Variants of an antibody Fv designed against FliS

The target is FliS, a flagellar secretion chaperone from Eubacteriales. Its binding site is a mostly helical surface where hydrophobic side chains lie among charged, largely acidic ones.

Target sequence: MHCANPYNVYKQNSINMASKDSLLIMLVDATVRCTKIARKAIDDRNIPLAHKELTRVQDIYIELMATLNMDGGDFTKDLYKLYEFVKDKLYEANIKKDVAIIDEVMPIIEEIRNMWHEASKLVAAK

Starting Fv: VH: QVQLVQSGAEVKKPGSSVKVSCKASGGSFNVYSIHWVRQAPGQGLEWIGRIIPVIGDTNYNQKFKGRATITADKSTSTAYMELSSLRSEDTAVYYCARGVLRIFGIFDYWGQGTLVTVSS VL: QIQLTQSPSSLSASVGDRVTITCSASSSVRFMYWYQQKPGKAPKAWIYYTVTRASGVPSRFSGSGSGTDYTLTISSLQPEDFATYYCQQNWDSPITFGGGTKVEIK

All structures here are computed, and whether a change strengthens or weakens binding is a prediction that no experiment has checked. Numbering runs sequentially along each chain. Binder residues are marked VH or VL, and unmarked residues belong to FliS. Each mutant is made from, and compared with, the running best, initially the starting Fv.

The first mutant changes VL tryptophan 91 to asparagine in CDR-L3. The tryptophan rests against Gly72 and Phe75 and shares a backbone hydrogen bond with Asp74. The change is expected to reduce affinity. The mutant cannot be placed reliably on FliS, so loss of the ring's packing is only a plausible explanation.

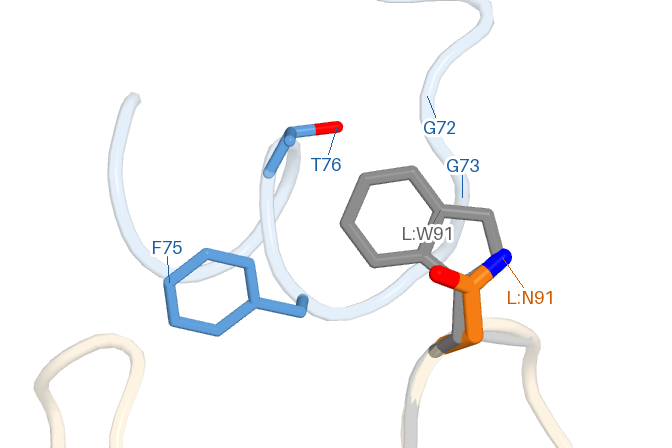
VL tryptophan 91 (gray) to asparagine (orange), overlaid on the earlier pose, with FliS Gly72, Gly73, Phe75 and Thr76 in blue. In every panel, a dashed line is a polar contact in that particular model; some don't hold up in repeat predictions, and the text doesn't count them.

In CDR-H3, VH isoleucine 103, which has no consistent target contact, is changed to phenylalanine. This is expected to enhance affinity greatly, and the mutant becomes the running best. The ring lies against Glu118 and the Fv shifts, moving VH Tyr32 from Glu111 to Phe75 and Asp78. The gain may owe as much to this repositioning as to the added aromatic surface.

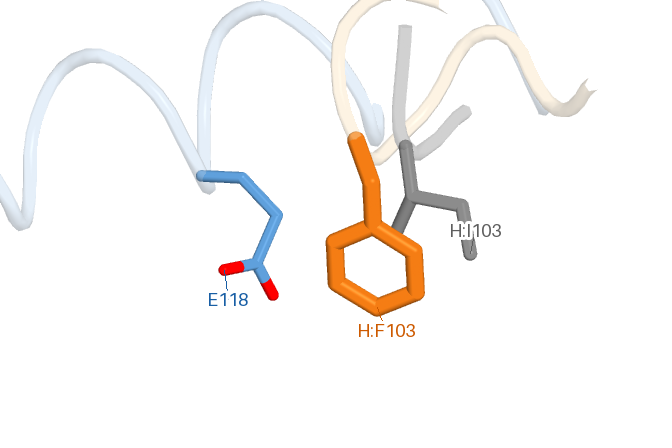
VH isoleucine 103 to phenylalanine, beside FliS Glu118.

The next mutant combines VH leucine 101 to histidine with VH phenylalanine 103 to leucine. VH Leu101 nestles among Phe75, Leu82, Glu111, Ile112 and Met115, while VH Phe103 meets Glu118. Together the changes are expected to reduce affinity sharply. In a shifted pose, the histidine only grazes Glu111, Asn114 and Met115, and the new leucine meets Leu82. A polar ring probably suits this largely hydrophobic patch poorly, although neither change is tested alone.

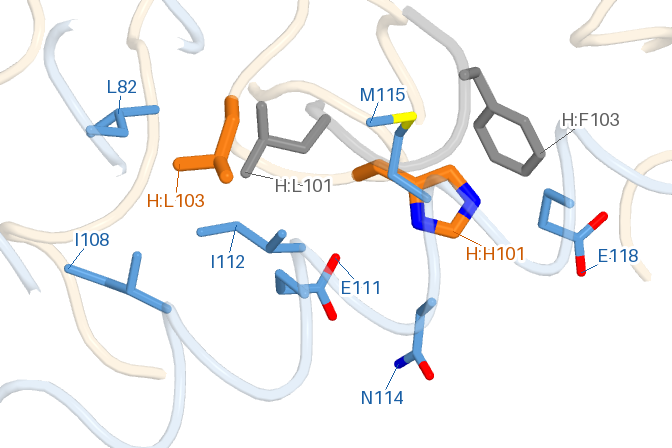
VH leucine 101 to histidine and phenylalanine 103 to leucine, with FliS residues including Leu82, Glu111, Met115 and Glu118.

VH arginine 102, which lies along Asn114 and Glu118, is changed to tryptophan. Affinity is expected to stay about the same, and the running best is kept. The Fv moves, setting the indole against Lys81, Leu82 and Phe85, where new hydrophobic packing may offset the lost contacts.

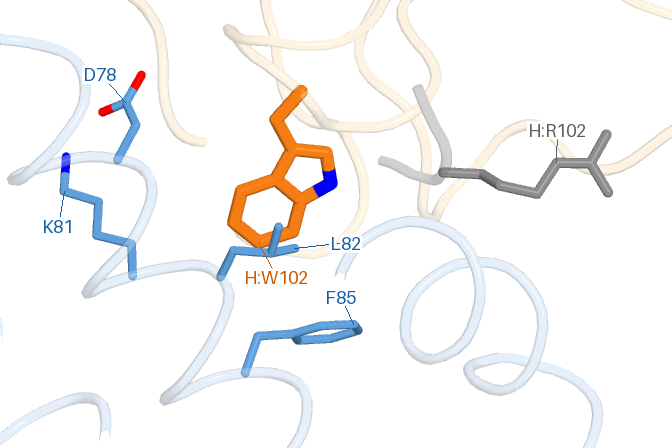
VH arginine 102 to tryptophan near FliS Asp78, Lys81, Leu82 and Phe85, with the earlier binder overlaid on the new pose.

Changing VH isoleucine 52 to valine shortens a CDR-H2 side chain that touches Asp78. A large reduction in affinity is expected. The valine makes no lasting contact, and the pose shifts, taking VH Tyr32 off Phe75 and Asp78. The isoleucine's extra carbon may help to hold the Fv in position.

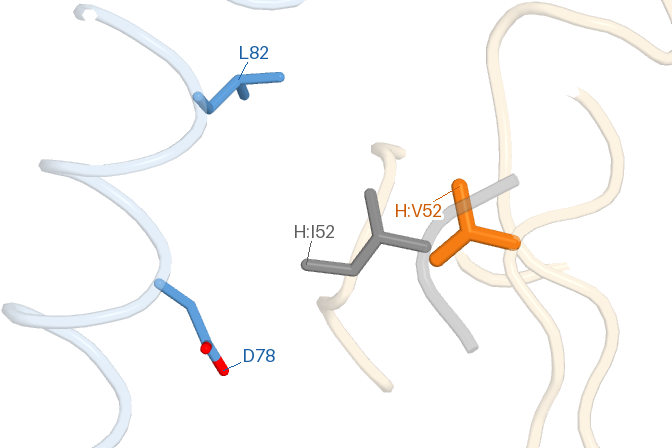
VH isoleucine 52 to valine, with FliS Asp78 and Leu82.

Another mutant changes VH arginine 102 to tyrosine, again replacing the side chain beside Asn114 and Glu118. It is expected to reduce affinity greatly. The Fv shifts, and the tyrosine settles against Asp78, Lys81 and Leu82. Its smaller ring may compensate less well than tryptophan's, though the contacts do not fully explain the difference.

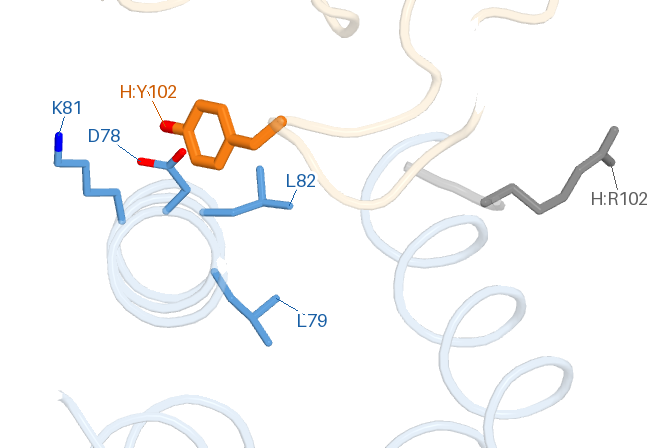
VH arginine 102 to tyrosine near FliS Asp78, Leu79, Lys81 and Leu82, with the earlier binder overlaid.

VH arginine 102 to leucine exchanges the same neighbor of Asn114 and Glu118 for an aliphatic residue. Here too, affinity is expected to fall steeply. The leucine reaches Leu82, Phe85 and Ile108 in an altered pose, while VH Tyr32 loses its hydrogen bond to Asp78. Finding hydrophobic partners is apparently not enough to pay for the rearrangement.

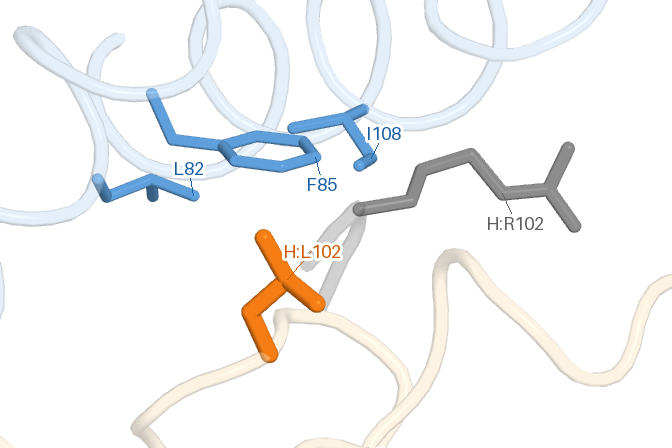
VH arginine 102 to leucine near FliS Leu82, Phe85 and Ile108, with the earlier binder overlaid.

In CDR-L3, VL isoleucine 95, which lacks a stable target contact, is changed to tyrosine. The change is expected to enhance affinity and is carried forward. The tyrosine lies against Asp74 and hydrogen-bonds to it, probably because the longer side chain brings a hydroxyl within reach of this acidic residue. Elsewhere, framework VH Lys74 gains a salt bridge to Glu104, and VH Phe104 gains contact with Glu118 and Leu122.

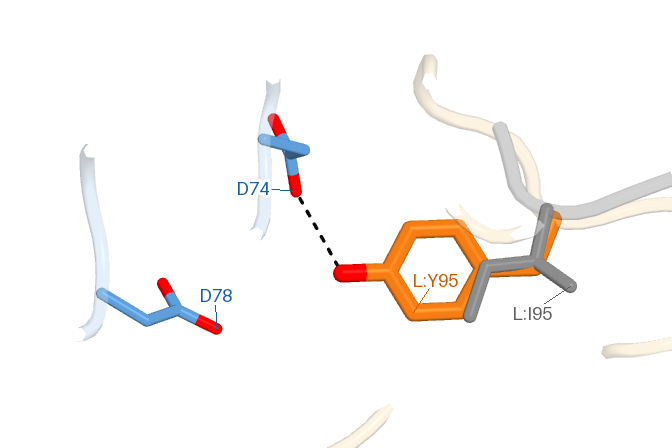
VL isoleucine 95 to tyrosine, with FliS Asp74 and Asp78.

VL arginine 30 to valine, in CDR-L1, is paired with VL valine 51 to isoleucine, in CDR-L2. The arginine has no regular partner on FliS, and VL Val51 only brushes Leu122. The pair is expected to reduce affinity greatly. VL Val30 stays free of the target and VL Ile51 sits against Leu122, while VH Tyr32 loses Asp78 and VH Phe104 loses Glu118. These distant losses may matter, but they cannot be assigned to either change.

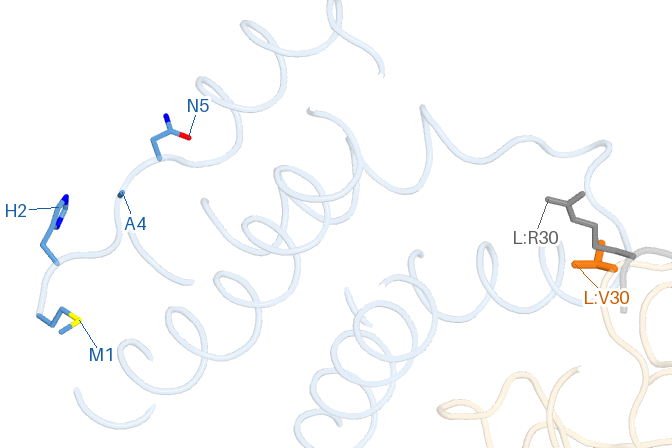
VL arginine 30 to valine, with FliS Met1, His2, Ala4 and Asn5.

VH arginine 102 is next changed to glycine. In the running best, it touches Asn114, forms a backbone hydrogen bond to Glu111 and sits near the similarly charged Lys121. The change is expected to reduce affinity severely. The pose shifts, and the glycine backbone bonds to that of Phe75. Lost packing and a more flexible loop probably outweigh any relief of charge repulsion.

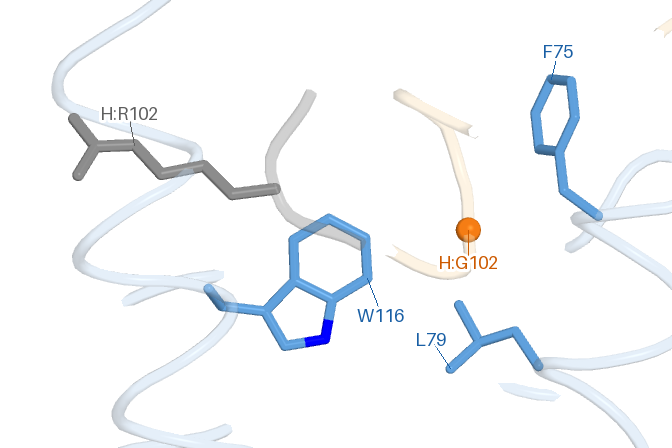
VH arginine 102 to glycine near FliS Phe75, Leu79 and Trp116, with the earlier binder overlaid.

A related mutant joins VH arginine 102 to glycine with VL arginine 30 to glutamine. Only the VH arginine engages FliS, at Glu111 and Asn114. Again a large reduction in affinity is expected. The displaced glycine skims Pro6, Met115 and Trp116, and the glutamine finds no steady partner. Given the preceding mutant, the glycine could account for the loss.

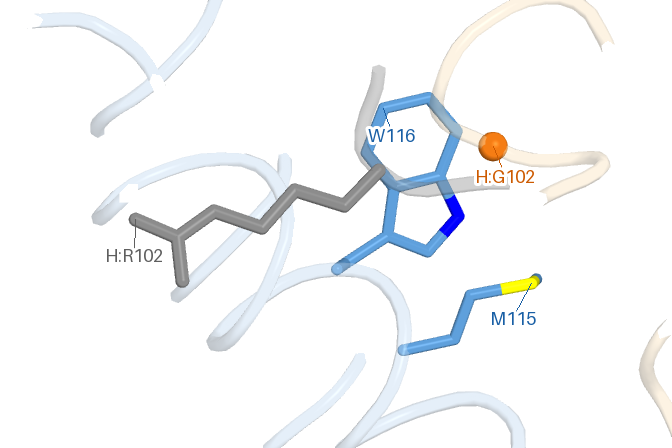
VH arginine 102 to glycine near FliS Met115 and Trp116, with the earlier binder overlaid.

VL arginine 30 to glutamine is then combined with VL tryptophan 91 to tyrosine. The arginine is unengaged, whereas the tryptophan now covers Gly72 and Gly73 and retains its backbone bond with Asp74. Affinity is expected to be essentially unchanged, so the running best stands. The tyrosine keeps those contacts and hydrogen-bonds to the Asp71 backbone, and the glutamine meets Gly72, but VL Tyr95 loses its hydrogen bond to Asp74. Gains and losses may cancel.

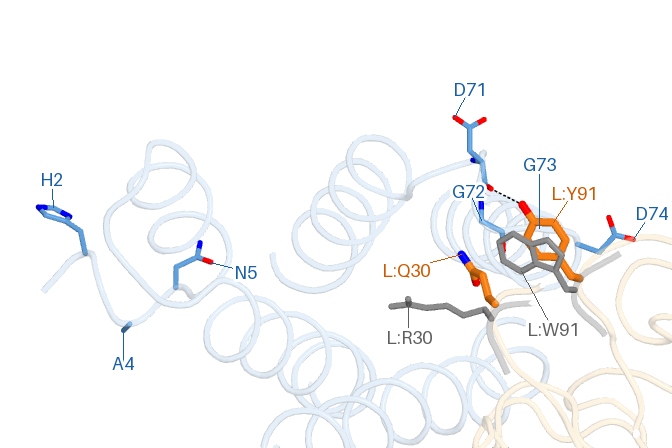
VL tryptophan 91 to tyrosine and arginine 30 to glutamine, with FliS residues including Asp71, Gly72, Gly73 and Asp74.

VH valine 31 to threonine, in CDR-H1, comes together with VL valine 51 to serine. The VH valine contacts Glu111, and the VL valine lightly touches Leu122. The pair is expected to enhance affinity and gives the new running best. The threonine spans Pro107, Ile108 and Glu111, the serine makes no persistent contact, and VH Tyr32 leaves Phe75 and Asp78. Threonine may suit this partly polar surface, but the two contributions cannot be separated.

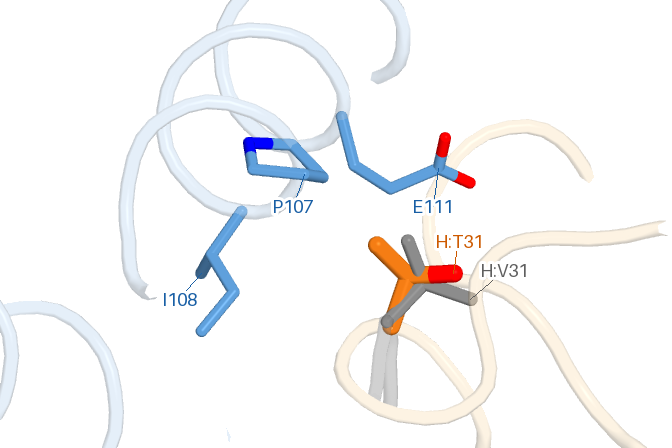
VH valine 31 to threonine, with FliS Pro107, Ile108 and Glu111.

Changing VL tryptophan 91 to alanine replaces the ring over Gly72 and Gly73 with a methyl group. This is expected to reduce affinity greatly. The backbone bond with Asp74 survives, but the glycine contacts disappear, as does the distant salt bridge from VH Lys74 to Glu104. Glycines leave their backbone exposed, and a broad, flat ring probably covers it far better.

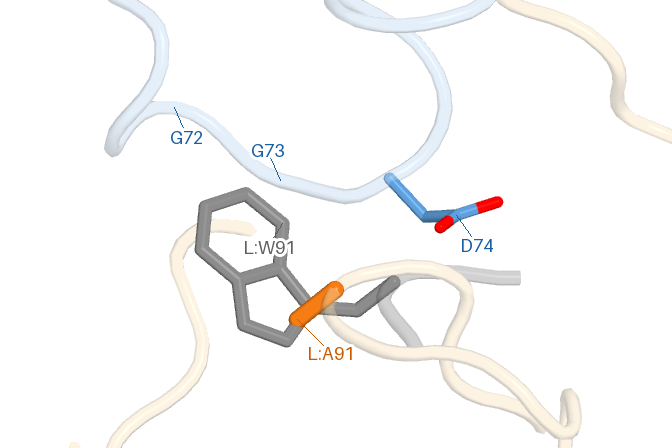
VL tryptophan 91 to alanine, with FliS Gly72, Gly73 and Asp74.

VL tryptophan 91 to arginine puts a long, charged side chain in place of the same ring over Gly72 and Gly73. A reduction in affinity is expected. The arginine keeps Gly73 and the backbone bond with Asp74 but misses Gly72, suggesting that it only partly substitutes for an aromatic face.

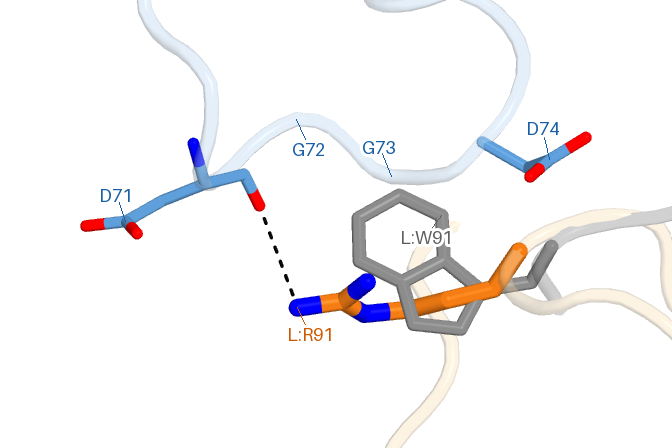
VL tryptophan 91 to arginine, with FliS Asp71, Gly72, Gly73 and Asp74.

The best design overall carries VH valine 31 to threonine, VH isoleucine 103 to phenylalanine, VL valine 51 to serine and VL isoleucine 95 to tyrosine. Its interface is modelled with confidence, and its predicted affinity is far above that of the starting Fv.

Final Fv: VH: QVQLVQSGAEVKKPGSSVKVSCKASGGSFNTYSIHWVRQAPGQGLEWIGRIIPVIGDTNYNQKFKGRATITADKSTSTAYMELSSLRSEDTAVYYCARGVLRFFGIFDYWGQGTLVTVSS VL: QIQLTQSPSSLSASVGDRVTITCSASSSVRFMYWYQQKPGKAPKAWIYYTSTRASGVPSRFSGSGSGTDYTLTISSLQPEDFATYYCQQNWDSPYTFGGGTKVEIK

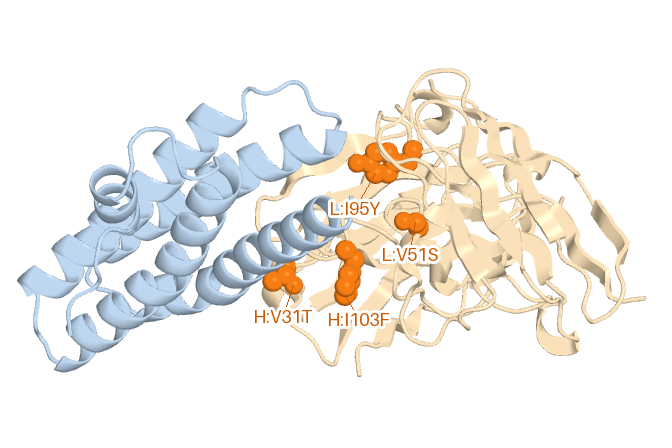
The final complex, with FliS pale blue, the Fv pale orange and the side chains that differ from the start as orange spheres.

Against FliS, the predictions favor a hydrophobic CDR-H3 core, with VH Leu101 among Phe75, Leu79, Leu82, Ile112 and Met115, and VH Phe104 extending to Ala119 and Leu122. They favor phenylalanine at VH 103, although it has no steady contact in the final model and may act through loop shape. At VH 102 they favor arginine, which ends in a salt bridge with Glu111, and only tryptophan matches it among the replacements tried. CDR-L3 does best with an aromatic ring at VL 91 over Gly72 and Gly73, and a tyrosine at VL 95 to hydrogen-bond with Asp74.

Around this core, the favored design keeps VH Ile52 against Asp78 and VH Val54 and VH Ile55 against Phe85. VH Arg50, VH Asp57 and VH Lys74 complement the charges of Asp78, Lys81 and Glu104, respectively, though no mutant tests them. Small polar residues at VH 31 and VL 51 are favored as a pair. The predictions disfavor shortening VH 52, placing glycine, leucine or tyrosine at VH 102, and placing alanine, asparagine or arginine at VL 91. They also disfavor the combinations of VH His101 with VH Leu103, and VL Val30 with VL Ile51.